Engineer: The target is acyl carrier protein from Cyanophyceae: MSIEKVMSSLRTILIDLGIPEELIDLDSYLYQDLQLDSLEIVELSLALKRQMGIKVKLETRQDKTLAEVCSLIESAISTKIEEIDVMSP
The starting nanobody, numbered sequentially, is: QVQLVESGGGLVQAGGTLKLSCAASGSISSMHVLAWYRQAPGKQRELVASITSKGTTRYADSVKGRFTISKDNAENTLYLRMNSLKPEDTAVYYCKASESIRPSGDVYWGQGTQVTVSS

Predicted starting complex, target first:
């Protein structure tokens, strides 16, 4: 899945959480720019699990950009696919 | 409750300049993000430019290099300077202010100001 498609999905989730759409760009930080608190980070992780079927750890003290979050999502998708679909004769 | 009132719209020839103002009835320094939107007849309202409380600006691709968003916290006013205007910039321009997500996340809109660019 491309970073563009991942970002589109992430944007929808963030808007549903109440984040102003003007703040949702790849260079926006989760804590500094989006002002997410610890509960909202958990809700984002749960939404990623529910809507995309992945587990991503976002509850670190180091702030992350949405681009970095997209990279984590891409990695989690790749790992999930490898675990399910690596069944070659 | 914050009220937003736009002004500075009007008729201008292509290549011209306009400066829009959005006066707020309360403090804008506490707003998480301030933005200009526009809506042309028969089209969806679109984001034109935004400025955060920290001064970070963003622009729609169609206006980059031509428009400049700015704010004056002491005057509680948001600005949009529009240079090199094109007929496709013709629209009603709206001011938007968003408070911090916590505790309220309230959003305020102005009533709009018409900008018409003749060819």
């Amino acid at each position: 899945m491309s970073i563009e498609k991942v970002m589109s999905s992430l944007r929808t989730i963030l808007i549903d959480l109440g984040i102003p759409e003007e703040l949702i760009d790849l260079d926006s930080y989760l804590y500094q720019d989006l002002q997410l608190d610890s509960l909202e980070i958990v809700e984002l992780s749960l939404a990623l699990k529910r809507q995309m079927g992945i587990k991503v750890k976002l509850e670190t003290r180091q702030d992350k950009t949405l681009a970095e979050v997209c990279s984590l999502i891409e990695s989690a998708i790749s790992t999930k696919i490898e675990e399910i679909d690596v069944m070659s004769p | 409750q914050v009220q937003l009132v736009e002004s500075g719209g009007g008729l201008v020839q292509a290549g011209g300049t306009l400066k829009l103002s959005c006066a707020a009835s309360g403090s804008i320094s506490s707003m998480h993000v301030l933005a200009w939107y526009r809506q042309a007849p028969g089209k969806q309202r679109e984001l034109v430019a935004s400025i955060t409380s920290k001064g970070t600006t963003r622009y729609a691709d169609s206006v980059k290099g031509r428009f400049t968003i700015s704010k004056d916290n002491a005057e509680n006013t948001l600005y949009l300077r529009m240079n090199s205007l094109k007929p496709e910039d013709t629209a009603v321009y709206y001011c938007k202010a968003s408070e911090s997500i916590r505790p309220s996340g309230d959003v305020y809109w102005g009533q709009g100001t018409q900008v018409t660019v003749s060819s």

Analyst: Every structure and binding outcome discussed here is a computational prediction, not a measurement.

Engineer: The first step changes the binder by K54N/K96G/S100L. What happens?

Analyst: It ranks lower, and the starting design stays the reference. Lys54 in CDR2 hydrogen-bonds to the backbone of target Gln32, Lys96 in CDR3 forms a salt bridge with target Glu22, and Ser100 has no regular partner. The variant cannot be placed reliably. Glycine cannot keep that salt bridge, which may matter, but the changes are not separated.

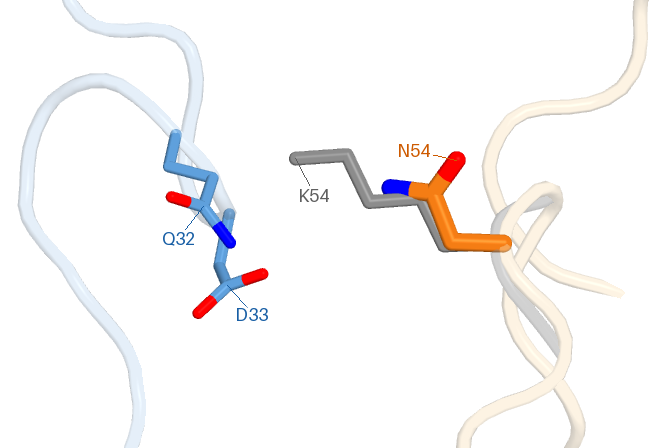
K54N overlaid on the earlier pose near target Gln32 and Asp33, with the old side chain gray, the new orange and target residues blue. In every panel, a dashed line is a polar contact in that particular model; only those that persist from model to model count as bonds in the text.

Engineer: What about I101W, in CDR3?

Analyst: Predicted binding is about the same, so the reference stands. Ile101 rests against target Ile19. The larger tryptophan also reaches target Leu36 and Glu40 and hydrogen-bonds to the Leu34 backbone, without evident benefit.

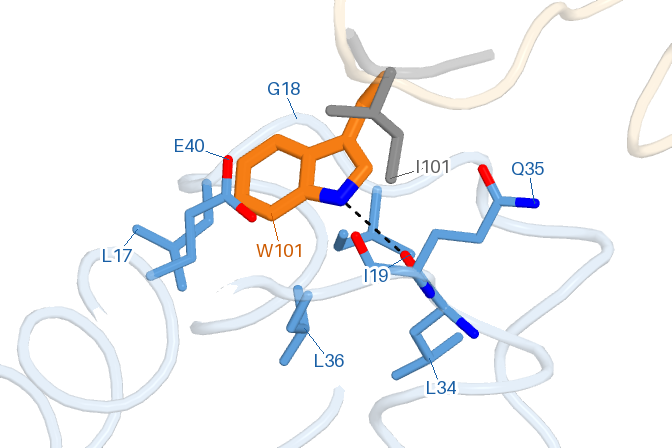
I101W beside target Ile19, Leu34, Leu36 and Glu40.

Engineer: And S98R/I101R?

Analyst: These rank level with the reference and are not kept. Binder Arg98 leans on target Pro20, which serine only grazes. Arg101 pairs with target Glu40 and bonds to the Leu34 and Gln35 backbone, while binder Val33 loses target Pro20. Positive charge suits an acidic surface in principle, but brings no net gain here.

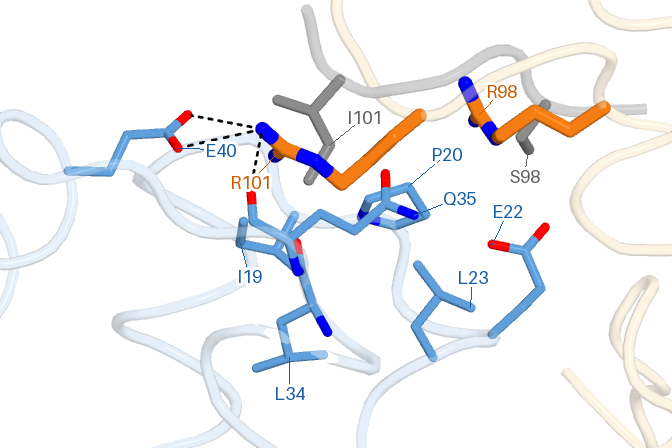
I101R and S98R with target Pro20, Leu34, Gln35 and Glu40.

Engineer: How does H32T/R58K/P103N fare?

Analyst: It ranks higher and becomes the reference. In CDR1, His32 lies against target Leu23 and Gln35 and bonds to the Asp33 backbone; the smaller threonine meets target Pro20 and hydrogen-bonds to Gln35. In CDR2, Lys58 keeps arginine's salt bridge to target Asp25, drops Asp27 and bonds to the Glu22 backbone. Binder position 103 stays free of lasting contact. No single change can take the credit.

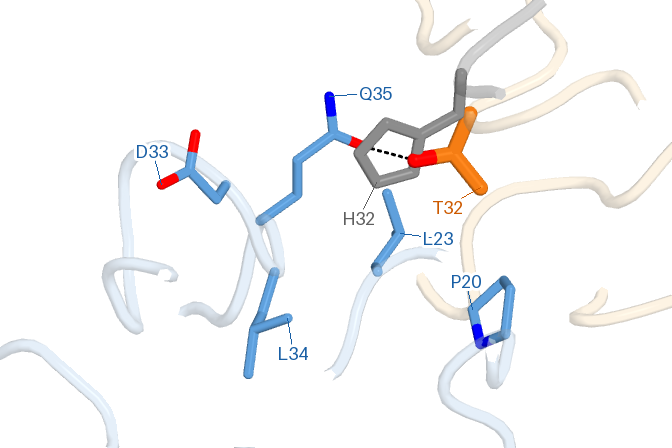
H32T near target Pro20, Leu23, Asp33 and Gln35.

Engineer: What does K54Y/S104E do?

Analyst: Predicted binding is far weaker, and both are dropped. Binder Lys54 only brushes target Gln32 and Asp33, and Ser104 has no consistent contact. No dependable binding mode emerges. Removing a positive charge and adding a negative one may be costly against this acidic target.

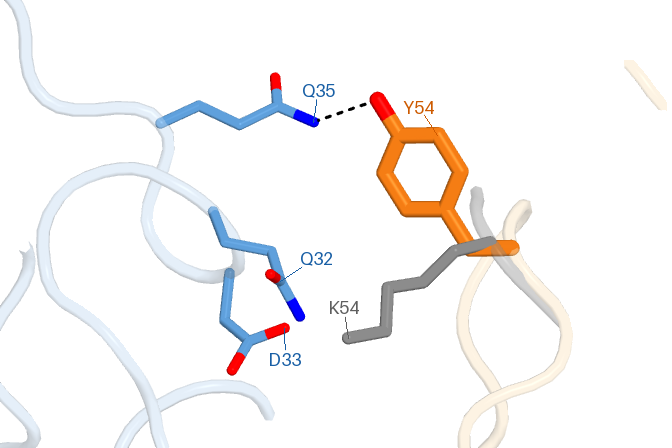
K54Y near target Gln32, Asp33 and Gln35.

Engineer: Suppose the side chain goes altogether, with I101G?

Analyst: The ranking hardly moves, and the reference stays. Ile101 sits against target Gly18, Ile19 and Glu40, whereas glycine only skims that area. Hydrogen bonds from binder Thr32, Tyr37 and Arg102 also disappear, so these contacts seem dispensable in this pose.

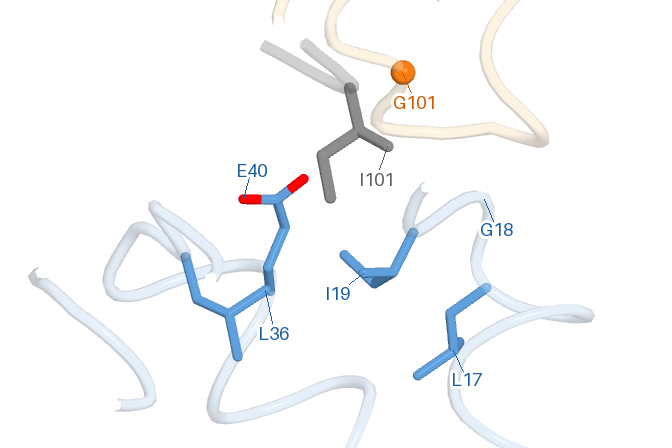
I101G with target Leu17, Gly18, Ile19 and Glu40.

Engineer: What comes of V33I/K58R?

Analyst: The pair outperforms the reference in silico and replaces it, with a shift in pose. In CDR1, the longer Ile33 adds target Leu23 to valine's contacts with Pro20 and Glu22. The restored Arg58 gives up lysine's bonds to target Glu22 and Asp25, but hydrogen-bonds to Ser28 and the Leu23 backbone and pairs with Asp33. Binder Ile101 also meets target Leu23, so better burial of that leucine may contribute.

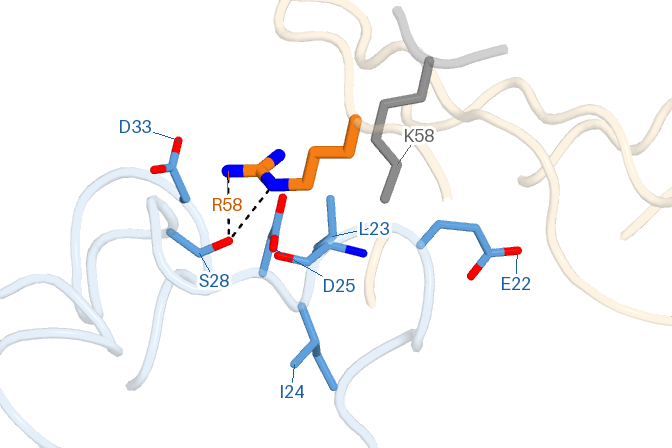
K58R among target Leu23, Asp25, Ser28 and Asp33.

Engineer: And T32A on its own?

Analyst: This is computed to be favorable and joins the reference. Binder Thr32 has no persistent target contact since the pose shifted, and alanine has none either. The contacts do not explain the gain.

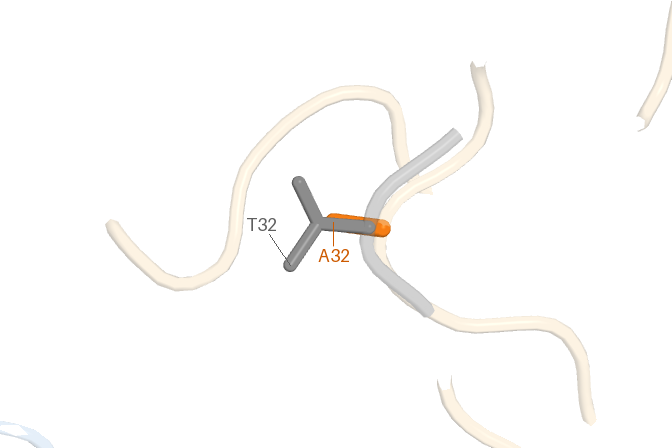
T32A, with no target residue close enough to draw.

Engineer: What is the result of A35L/Y59F/R102K?

Analyst: It ranks far lower and is discarded. Binder Ala35 just grazes target Glu22, Tyr59 has no stable partner, and Arg102 in CDR3 bridges to target Glu40 while bonding to the Leu34 and Gln35 backbone. The variant's placement is uncertain. Leucine might crowd the glutamate, or lysine might replace arginine's bonds poorly.

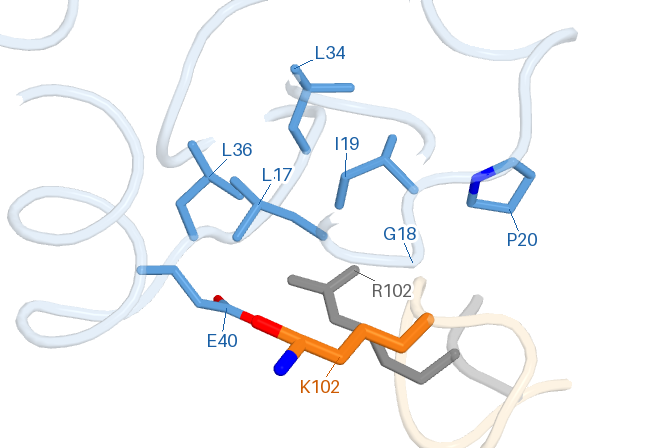
R102K near target Ile19, Leu34, Leu36 and Glu40.

Engineer: How about S50I/K96R/I101D?

Analyst: These are predicted to impair binding severely, so none is kept. Binder Ser50 in CDR2 bonds to the backbone of target Glu22, Lys96 pairs with its carboxylate, and Ile101 lies on target Leu23 and Gln35. No trustworthy pose results. Isoleucine lacks serine's hydroxyl and aspartate puts charge beside a leucine, and either could hurt.

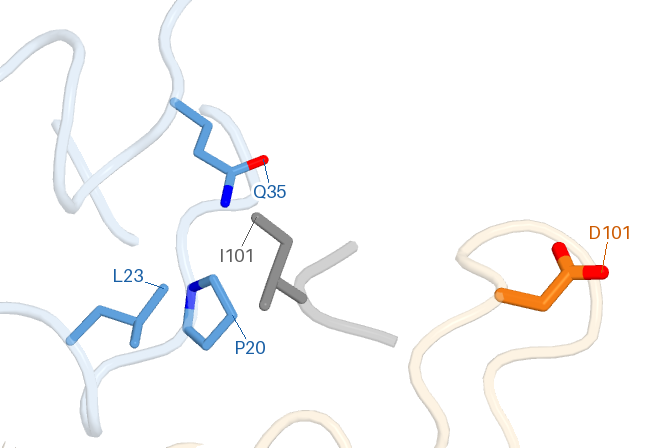
I101D overlaid on the earlier pose beside target Pro20, Leu23 and Gln35.

Engineer: Where does I101W/V107E land?

Analyst: It ranks much lower, leaving the reference in place. Binder Trp101 meets target Leu23 and Gln35 just as isoleucine does, and position 107 has no sustained contact before or after. Binder Leu47 loses target Glu21, and Arg58 no longer lies against target Asp25. The added negative charge may be unwelcome even at a distance.

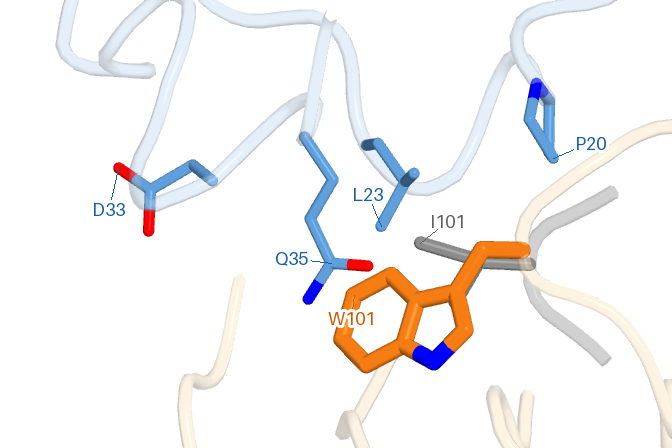
I101W with target Pro20, Leu23, Asp33 and Gln35.

Engineer: And I101P/R102Y?

Analyst: Predicted binding is much weaker, and the pair is set aside. The reference holds target Leu23 with Ile101 and target Glu40 with Arg102, but the variant finds no convincing position. Tyrosine cannot form the salt bridge, and proline may distort CDR3.

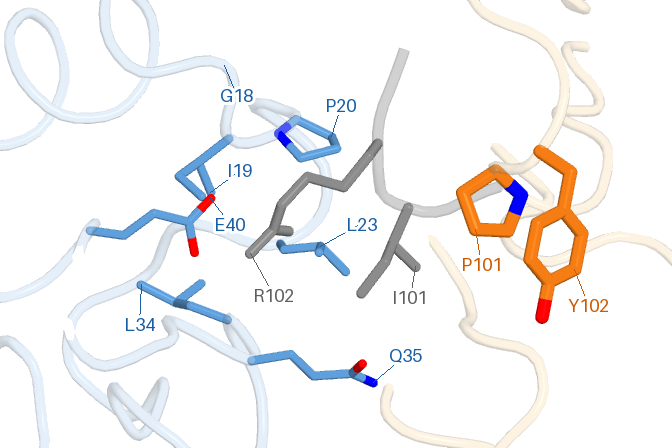
R102Y and I101P overlaid on the earlier pose near target Leu23, Leu34, Gln35 and Glu40.

Engineer: What do S50T/R58K/I101S give?

Analyst: They underperform heavily in silico and are not adopted. Binder Thr50 preserves serine's contacts with target Glu22. Lys58 keeps the bond to target Ser28 but loses arginine's salt bridges to Asp27 and Asp33. Ser101 hydrogen-bonds to target Gln35 but leaves Leu23, and binder Lys64 loses target Asp25. Lysine at 58 belonged to an earlier reference, so any cost from it probably depends on the shifted pose.

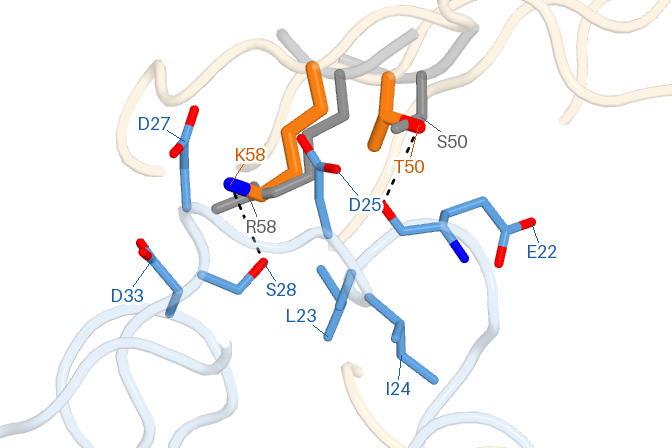
R58K and S50T with target Glu22, Asp25, Asp27, Ser28 and Asp33.

Engineer: What about I33L/K54Y?

Analyst: The combination is computed to be unfavorable, so the reference holds. Binder Leu33 covers target Pro20, Glu22 and Leu23 as isoleucine does, while Tyr54 loses lysine's faint touch on target Gln32. Binder Arg58 also eases off target Asp25. Altered shape or lost charge could be responsible.

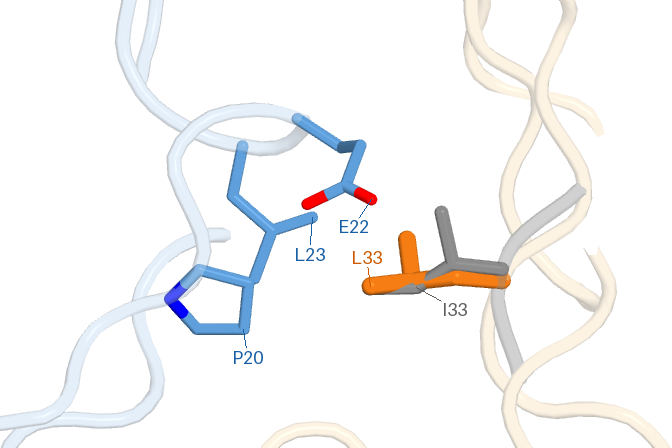
I33L against target Pro20, Glu22 and Leu23.

Engineer: And I101W alone, on the current reference?

Analyst: It ranks lower and is not retained. Tryptophan keeps isoleucine's partners, target Leu23 and Gln35. Binder Arg102 and Asn103 gain contacts along target Gly18 to Pro20, but Arg58 stops resting on target Asp25. Bulk that was neutral earlier seems to fit this pose less well. The drop is smaller than with V107E included, suggesting that glutamate carries its own cost.

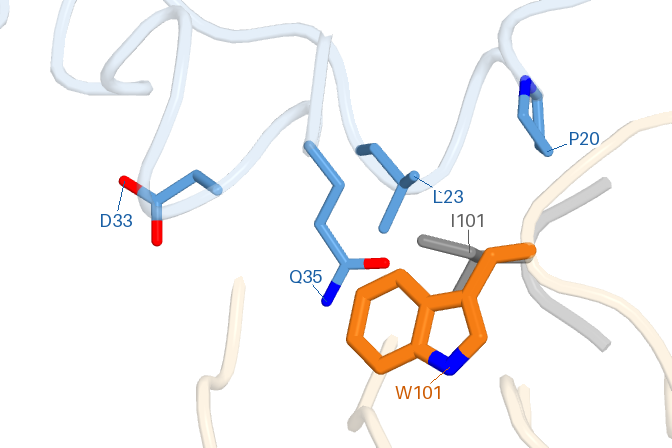
I101W beside target Pro20, Leu23, Asp33 and Gln35.

Engineer: What if I33V restores the valine?

Analyst: Predicted binding is weaker, so isoleucine stays. Valine still touches target Glu22 and Leu23 but no longer Pro20. This isolated change suggests that isoleucine's extra carbon helps cover the nonpolar patch.

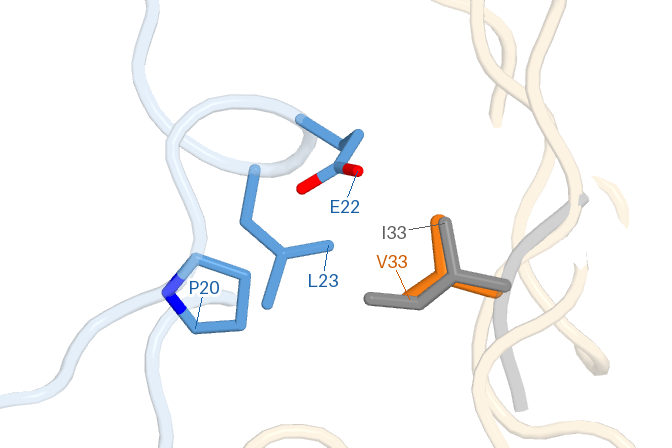
I33V with target Pro20, Glu22 and Leu23.

Engineer: How does R58I/I101V/R102K compare?

Analyst: It ranks far below the reference and is dropped. Binder Ile58 still lies on target Leu23 and Asp25 but has none of arginine's hydrogen bonds or salt bridges. Val101 keeps isoleucine's partners, and Lys102 retains target Glu40 and Gln35 while losing the Leu34 backbone bond. The polar losses at 58 look the likeliest cause, though they are not isolated.

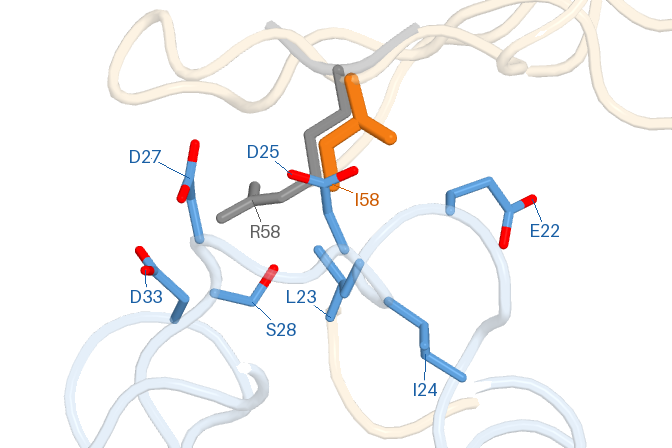
R58I among target Leu23, Asp25, Asp27, Ser28 and Asp33.

Engineer: Which design is best overall?

Analyst: The reference set by T32A, which differs from the start by H32A/V33I/P103N. It ranks far higher than the start, with moderate confidence in its predicted interface. Its sequence is: QVQLVESGGGLVQAGGTLKLSCAASGSISSMAILAWYRQAPGKQRELVASITSKGTTRYADSVKGRFTISKDNAENTLYLRMNSLKPEDTAVYYCKASESIRNSGDVYWGQGTQVTVSS

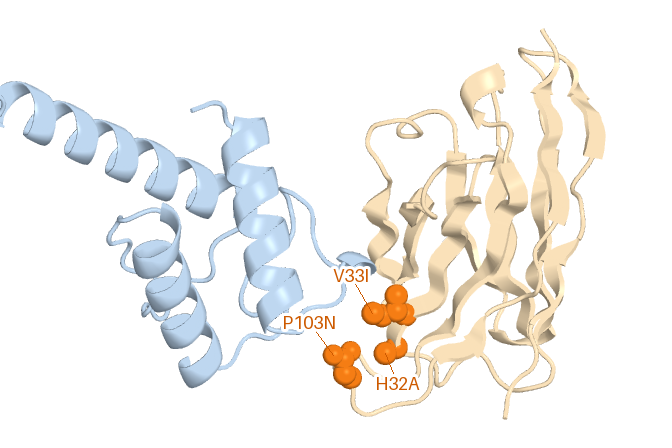
The final complex, with the target pale blue, the binder pale orange and side chains that differ from the start as orange spheres.

Engineer: What does this target want from a binder?

Analyst: The predictions favor nonpolar cover for target Pro20 and Leu23, surrounded by partners for the acidic residues. Binder Ile33 and Ile101 supply the cover, each outranking a lone replacement in the final pose. Binder Tyr37, Ser50 and Lys96 hold target Glu22 through hydrogen bonds and charge, while Tyr37 and Leu47 meet target Glu21. Arg58 engages target Asp27, Ser28 and Asp33, Lys64 pairs with target Asp25, and Arg102 with target Glu40. Alanine is preferred to threonine at binder position 32, for unclear reasons.

They disfavor valine at 33 and tryptophan at 101 in this pose. With less certainty, because the changes came in groups, they also argue against adding acidic residues to CDR3, giving up Lys54 or Lys96, and replacing Arg58 or Arg102 in the final design.